Designing an antibody against a Sphingobacterium cytochrome

The target is a c-type cytochrome from Sphingobacterium, or possibly one domain of it. The site spans helices and neighbouring loops, mixing hydrophobic side chains with polar and charged ones.

Target sequence: MTVLNVSYTNFSKALFETKCSSCHATGRSASGRWTFSGYISVKDNIAKINNAVLVTKSMPLGSSLSAKEIELLDAWIKRNSPEN

Starting antibody Fv: VH: QVQLVQSGAEVKKPGASVKVSCKASGYTFTDALIHWVRQAPGQGLEWMGTINAYNGRTNYAQKFQGRVSMTRDTSTSTVYMELSSLRYEDTAVYYCARYGIWFLAPPGDTPVDGLDYWGQGTLVTVSS VL: QSVLTQPASVSGSPGQSITISCTGTSSDAENYGFISWYQQHPGKAPKLMIYEDSKRASGVSSRFSGSKSGNTASLTISGLQAEDEADYYCFSSERNGYAVFGGGTKLTVL

Numbering runs sequentially along each chain. Antibody residues carry the label VH or VL, and unlabelled residues belong to the target. All structures and changes in binding here are computed predictions, with nothing measured in the lab. Each candidate is compared with the parent sequence, the best design so far, and its mutations are kept only if it improves on that parent.

Problem: VH Leu33 rests against Ser58, and VH Asp113 forms a salt bridge with Lys48. What happens with VH L33I and VH D113H together?

Solution: The candidate is less likely to bind, by the model. No reliable pose emerges, so its contacts are unknown. Losing the negative charge beside Lys48 is a plausible cause, though either mutation could be responsible.

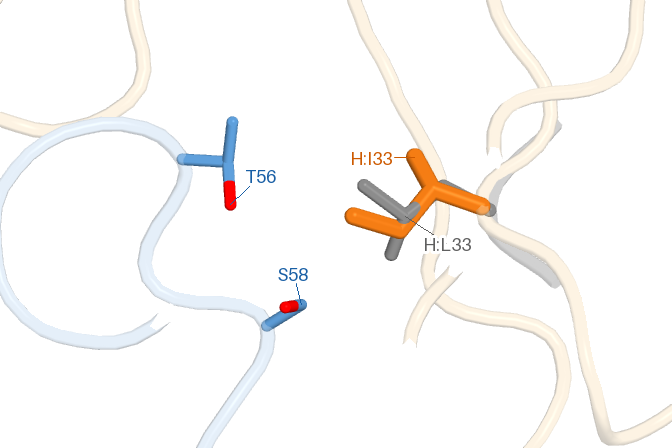
VH L33I near target Thr56 and Ser58, with the old side chain gray, the new one orange and target residues blue. The close-ups each come from a single predicted structure, whose polar contacts are dashed; only those that persist from model to model count as bonds in the text.

Problem: VH Pro107, in CDR-H3, lies against Gly32. What does VH P107T do?

Solution: Predicted binding is about the same, so proline stays. Threonine also touches Gly32, suggesting that this contact does not need the proline ring. A salt bridge appears between VL Glu30 and Lys78 without evident benefit.

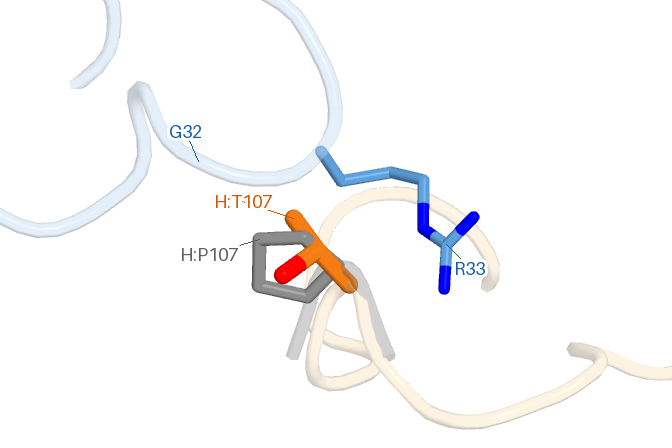
VH P107T with target Gly32 and Arg33.

Problem: VH Ile101, also in CDR-H3, contacts the loop residues Ser58 and Met59. How does VH I101F fare?

Solution: The model finds this candidate more likely to bind, and it becomes the parent sequence. Phenylalanine keeps both contacts and reaches Leu61, so its ring probably covers the hydrophobic loop better. Elsewhere, VL Glu30 pairs with Lys78, while VH Leu33 leaves Ser58 and hydrogen bonds from VH Asn55 to Leu61 and VH Pro106 to Arg33 disappear.

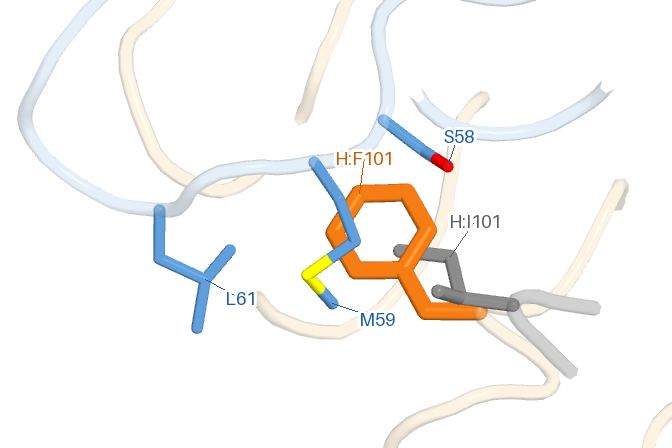
VH I101F with target Ser58, Met59 and Leu61.

Problem: VH Phe103 sits among His24, Trp34, Lys48, Ile49, Ala52 and Met59. What follows when VH F103Y adds a hydroxyl?

Solution: Binding becomes far less likely, by the model, and the antibody cannot be placed with confidence. The largely hydrophobic pocket may offer the hydroxyl neither room nor a hydrogen-bond partner.

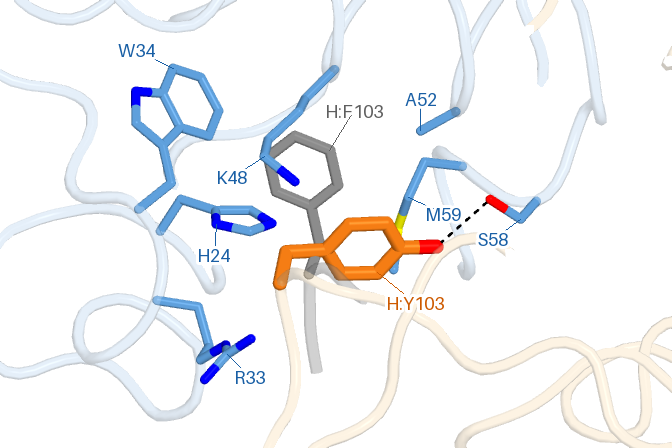
VH F103Y among target residues including His24, Trp34, Lys48, Ala52 and Met59.

Problem: VH Asn52, in CDR-H2, grazes Lys57, while VL Ala29, in CDR-L1, has no consistent target contact. What comes of VH N52H with VL A29V?

Solution: This candidate is predicted to be far more likely to bind, and both mutations join the parent sequence. The histidine lies against Ser58 and hydrogen-bonds to its backbone, while the valine makes no lasting contact. A better hold on the loop is the likelier explanation, but the two effects cannot be separated.

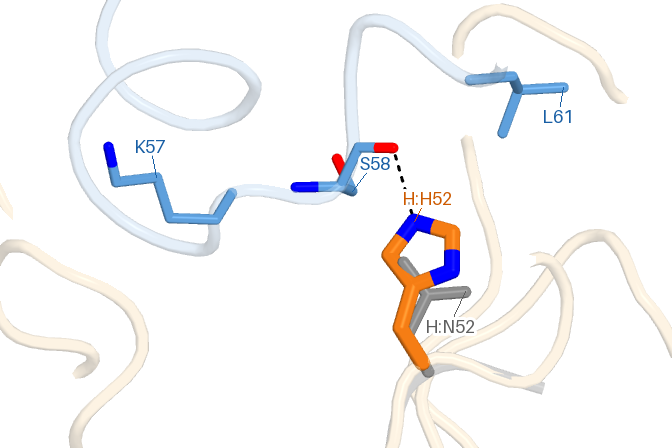
VH N52H with target Lys57, Ser58 and Leu61.

Problem: VL Glu94, in CDR-L3, only brushes Val55. What is the effect of VL E94T?

Solution: By the model, the candidate is more likely to bind, so the mutation is carried forward. Threonine touches Val55 just as lightly, which leaves the gain unexplained by direct contact. VH Asp113 gains a hydrogen bond to Asn51, and VL Arg95 is no longer close to the like-charged Lys78, so the benefit may be indirect.

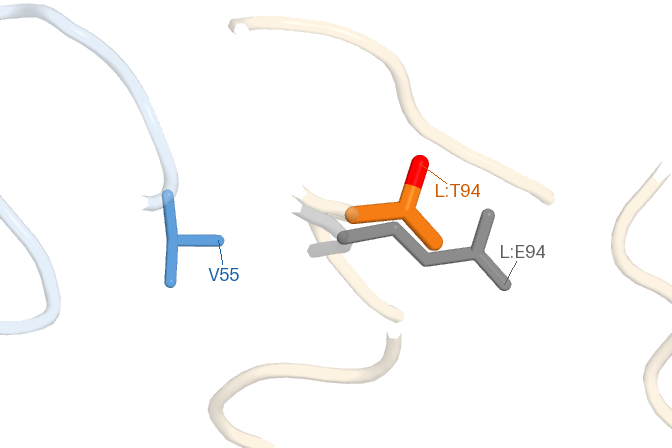
VL E94T with target Val55.

Problem: VH Leu33 now just reaches Thr56, and VL Ser93 skims Val55 and Thr56. How do VH L33G and VL S93I change things?

Solution: The pair makes binding far less likely in the model. Isoleucine settles against Val55 and Thr56, but glycine has no stable contact and VH Phe101 loses Met59 and Leu61. Added bulk or lost support from the leucine may shift CDR-H3.

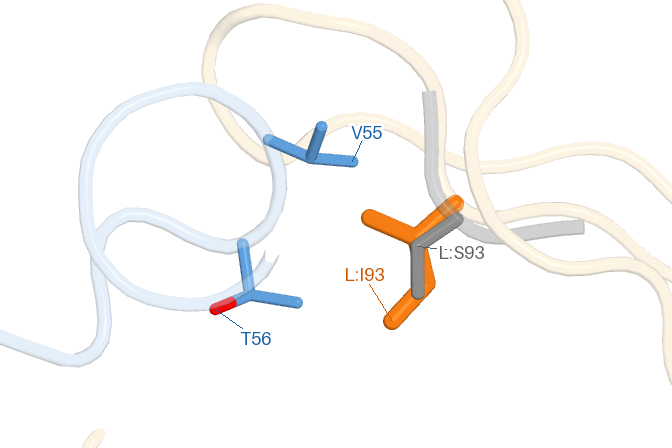
VL S93I with target Val55 and Thr56.

Problem: VL Ser93 lightly touches Val55 and Thr56, and VL Thr94 grazes Val55. What about VL S93E with VL T94F?

Solution: The model rates this candidate less likely to bind. Both new side chains make only glancing contacts, with glutamate also brushing Asn51. VL Arg95 meets Leu54 but again approaches Lys78, and that repulsion may contribute.

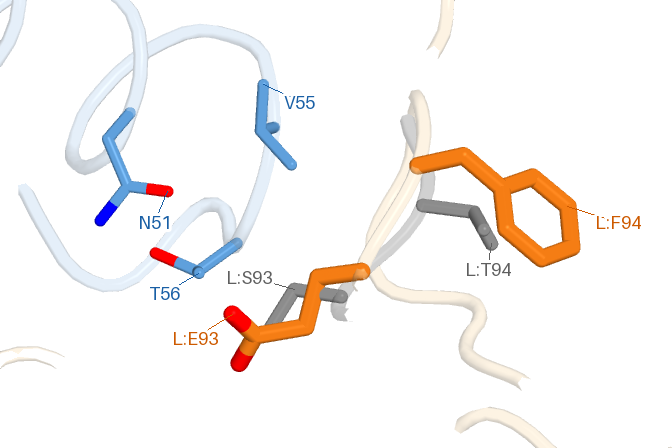
VL S93E and VL T94F with target Asn51, Val55 and Thr56.

Problem: VL Arg95 forms a salt bridge with Asp74, while VL Tyr98 has no regular target partner. What results from VL R95Y and VL Y98R?

Solution: The result is far less likely to bind, by the model. The new tyrosine hydrogen-bonds to Asn50 and contacts Leu54 and Val55, but the new arginine finds no steady partner. The Asp74 bridge is gone, as is that between VL Glu30 and Lys78, suggesting that these charge pairs outweigh the added contacts.

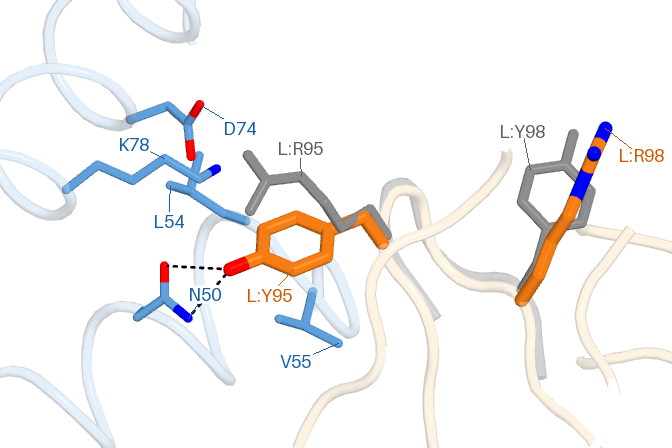
VL R95Y and VL Y98R with target Asn50, Leu54, Val55, Asp74 and Lys78.

Problem: VH Tyr99 lies against Thr56, VH Asp113 pairs with Lys48, and both hydrogen-bond to Asn51. Where do VH Y99W and VH D113T lead?

Solution: The computed likelihood of binding falls sharply. Tryptophan keeps the Thr56 contact and threonine merely grazes Asn51. Losing the salt bridge and hydrogen bonds probably explains the drop, though each mutation's share is unknown.

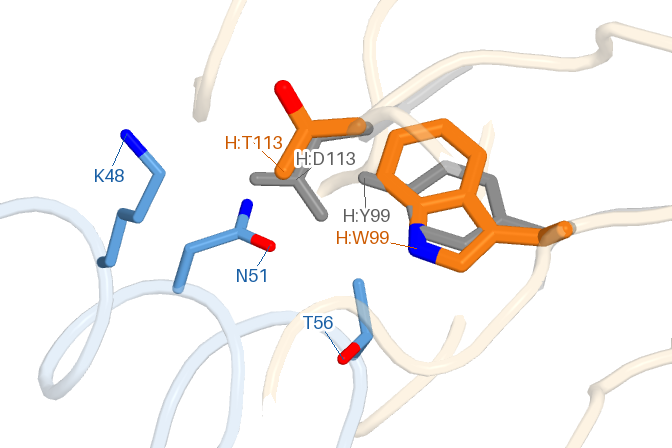
VH Y99W and VH D113T with target Lys48, Asn51 and Thr56.

Problem: VH Phe101 covers Ser58, Met59 and Leu61, and VL Gly97 hydrogen-bonds to Val55, backbone to backbone. What do VH F101L and VL G97A bring?

Solution: They leave the antibody less likely to bind, according to the model. Alanine preserves the backbone bond, but leucine reaches only Ser58. VL Asn96 trades its backbone bond with Leu54 for a hydrogen bond to Lys57, and VH Asp113 loses its bond to Asn51. Poorer coverage of the target loop, a disturbed CDR-L3, or both could be responsible.

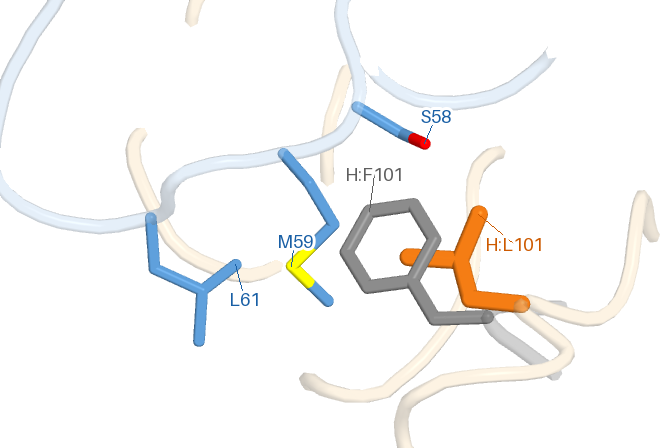
VH F101L with target Ser58, Met59 and Leu61.

Problem: VL Asn96 makes backbone hydrogen bonds with Leu54 and Val55 and rests on Lys57. How does VL N96D compare?

Solution: It is about as likely to bind, by the model, and asparagine stays. Aspartate keeps the same contacts without forming a salt bridge to Lys57. This position seems to work mainly through its backbone.

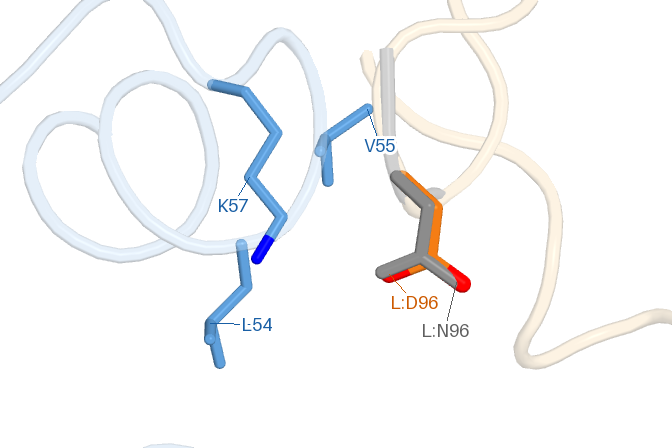
VL N96D with target Leu54, Val55 and Lys57.

Problem: VH Phe101 and VH Leu104 both contact Met59 and Leu61, and the former also meets Ser58. What happens with VH F101M and VH L104F?

Solution: The prediction is that binding becomes less likely. Both positions keep their partners, and VH Phe104 adds Ala30. Other contacts form at Ser58 and Arg33, while VH Asp113 loses its bond to Asn51. These changes do not clearly explain the decline, although side-chain fit may matter.

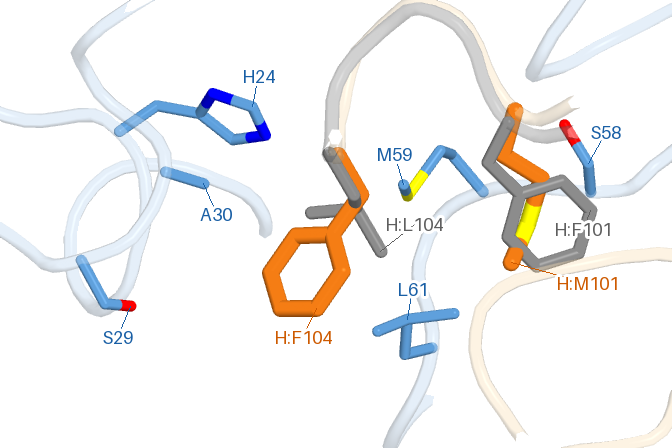
VH F101M and VH L104F with target residues including Ala30, Ser58, Met59 and Leu61.

Problem: VH Arg57, in CDR-H2, lies along target Lys57 and hydrogen-bonds to its backbone. What does the charge reversal VH R57E do?

Solution: The model sees little difference, so arginine remains. Glutamate makes no persistent contact despite the nearby lysine. The arginine's contacts may add little, or relief of charge repulsion may offset their loss.

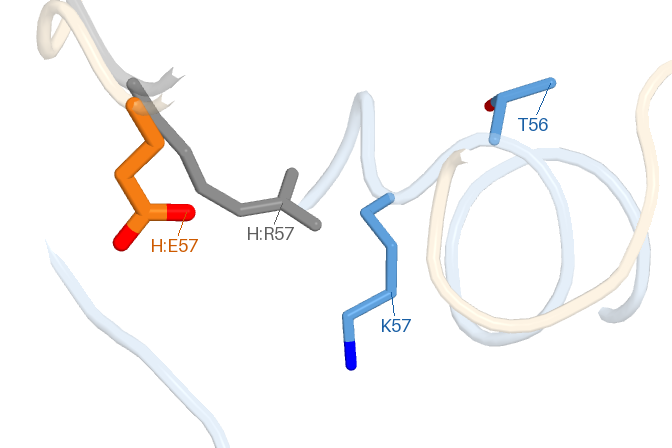
VH R57E with target Thr56 and Lys57.

Problem: VL Ser93 makes faint contact with Val55 and Thr56. How does VL S93A fare?

Solution: The predicted chance of binding is essentially unchanged, and serine stays. Alanine skims the same residues, and the backbone of VH Pro111 gains a hydrogen bond to Arg33. The serine hydroxyl appears dispensable.

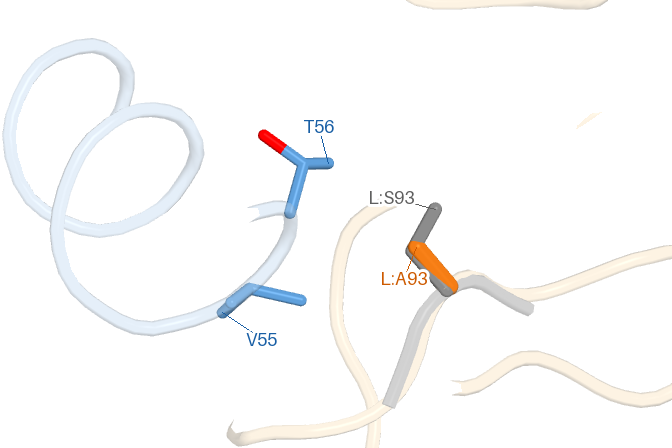
VL S93A with target Val55 and Thr56.

The best design carries VH N52H, VH I101F, VL A29V and VL E94T. By the model, it is far more likely to bind than the starting antibody, and its interface is confidently predicted.

Final sequence: VH: QVQLVQSGAEVKKPGASVKVSCKASGYTFTDALIHWVRQAPGQGLEWMGTIHAYNGRTNYAQKFQGRVSMTRDTSTSTVYMELSSLRYEDTAVYYCARYGFWFLAPPGDTPVDGLDYWGQGTLVTVSS VL: QSVLTQPASVSGSPGQSITISCTGTSSDVENYGFISWYQQHPGKAPKLMIYEDSKRASGVSSRFSGSKSGNTASLTISGLQAEDEADYYCFSSTRNGYAVFGGGTKLTVL

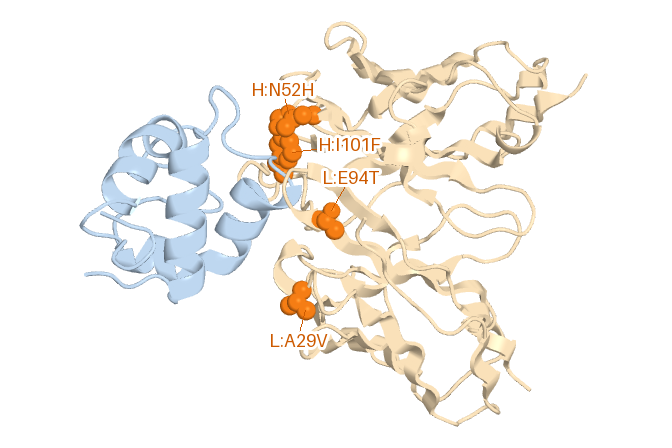
The final complex, with the target pale blue, the antibody pale orange and side chains that differ from the start as orange spheres.

The predictions favor a hydrophobic CDR-H3 core, with VH Phe103 in the pocket around Trp34, Ile49 and Met59, and VH Phe101 and VH Leu104 over Met59 and Leu61. Beside it, they favor VH His52 at Ser58, though it is only tested alongside VL Val29. The preferred design also matches charges, with VH Asp113 and VL Glu52 at Lys48, VL Arg95 at Asp74 and VL Glu30 at Lys78. VH Tyr99 hydrogen-bonds to Asn51, and the CDR-L3 backbone pairs with Leu54 and Val55. Small side chains seem to suit VL position 93, and threonine is favored over glutamate at VL position 94.

The clearest thing to avoid is tyrosine at VH position 103. Paired mutations argue, less directly, against removing the charge of VH Asp113 or VL Arg95, replacing VH Phe101 or VH Leu33, and enlarging VL Ser93.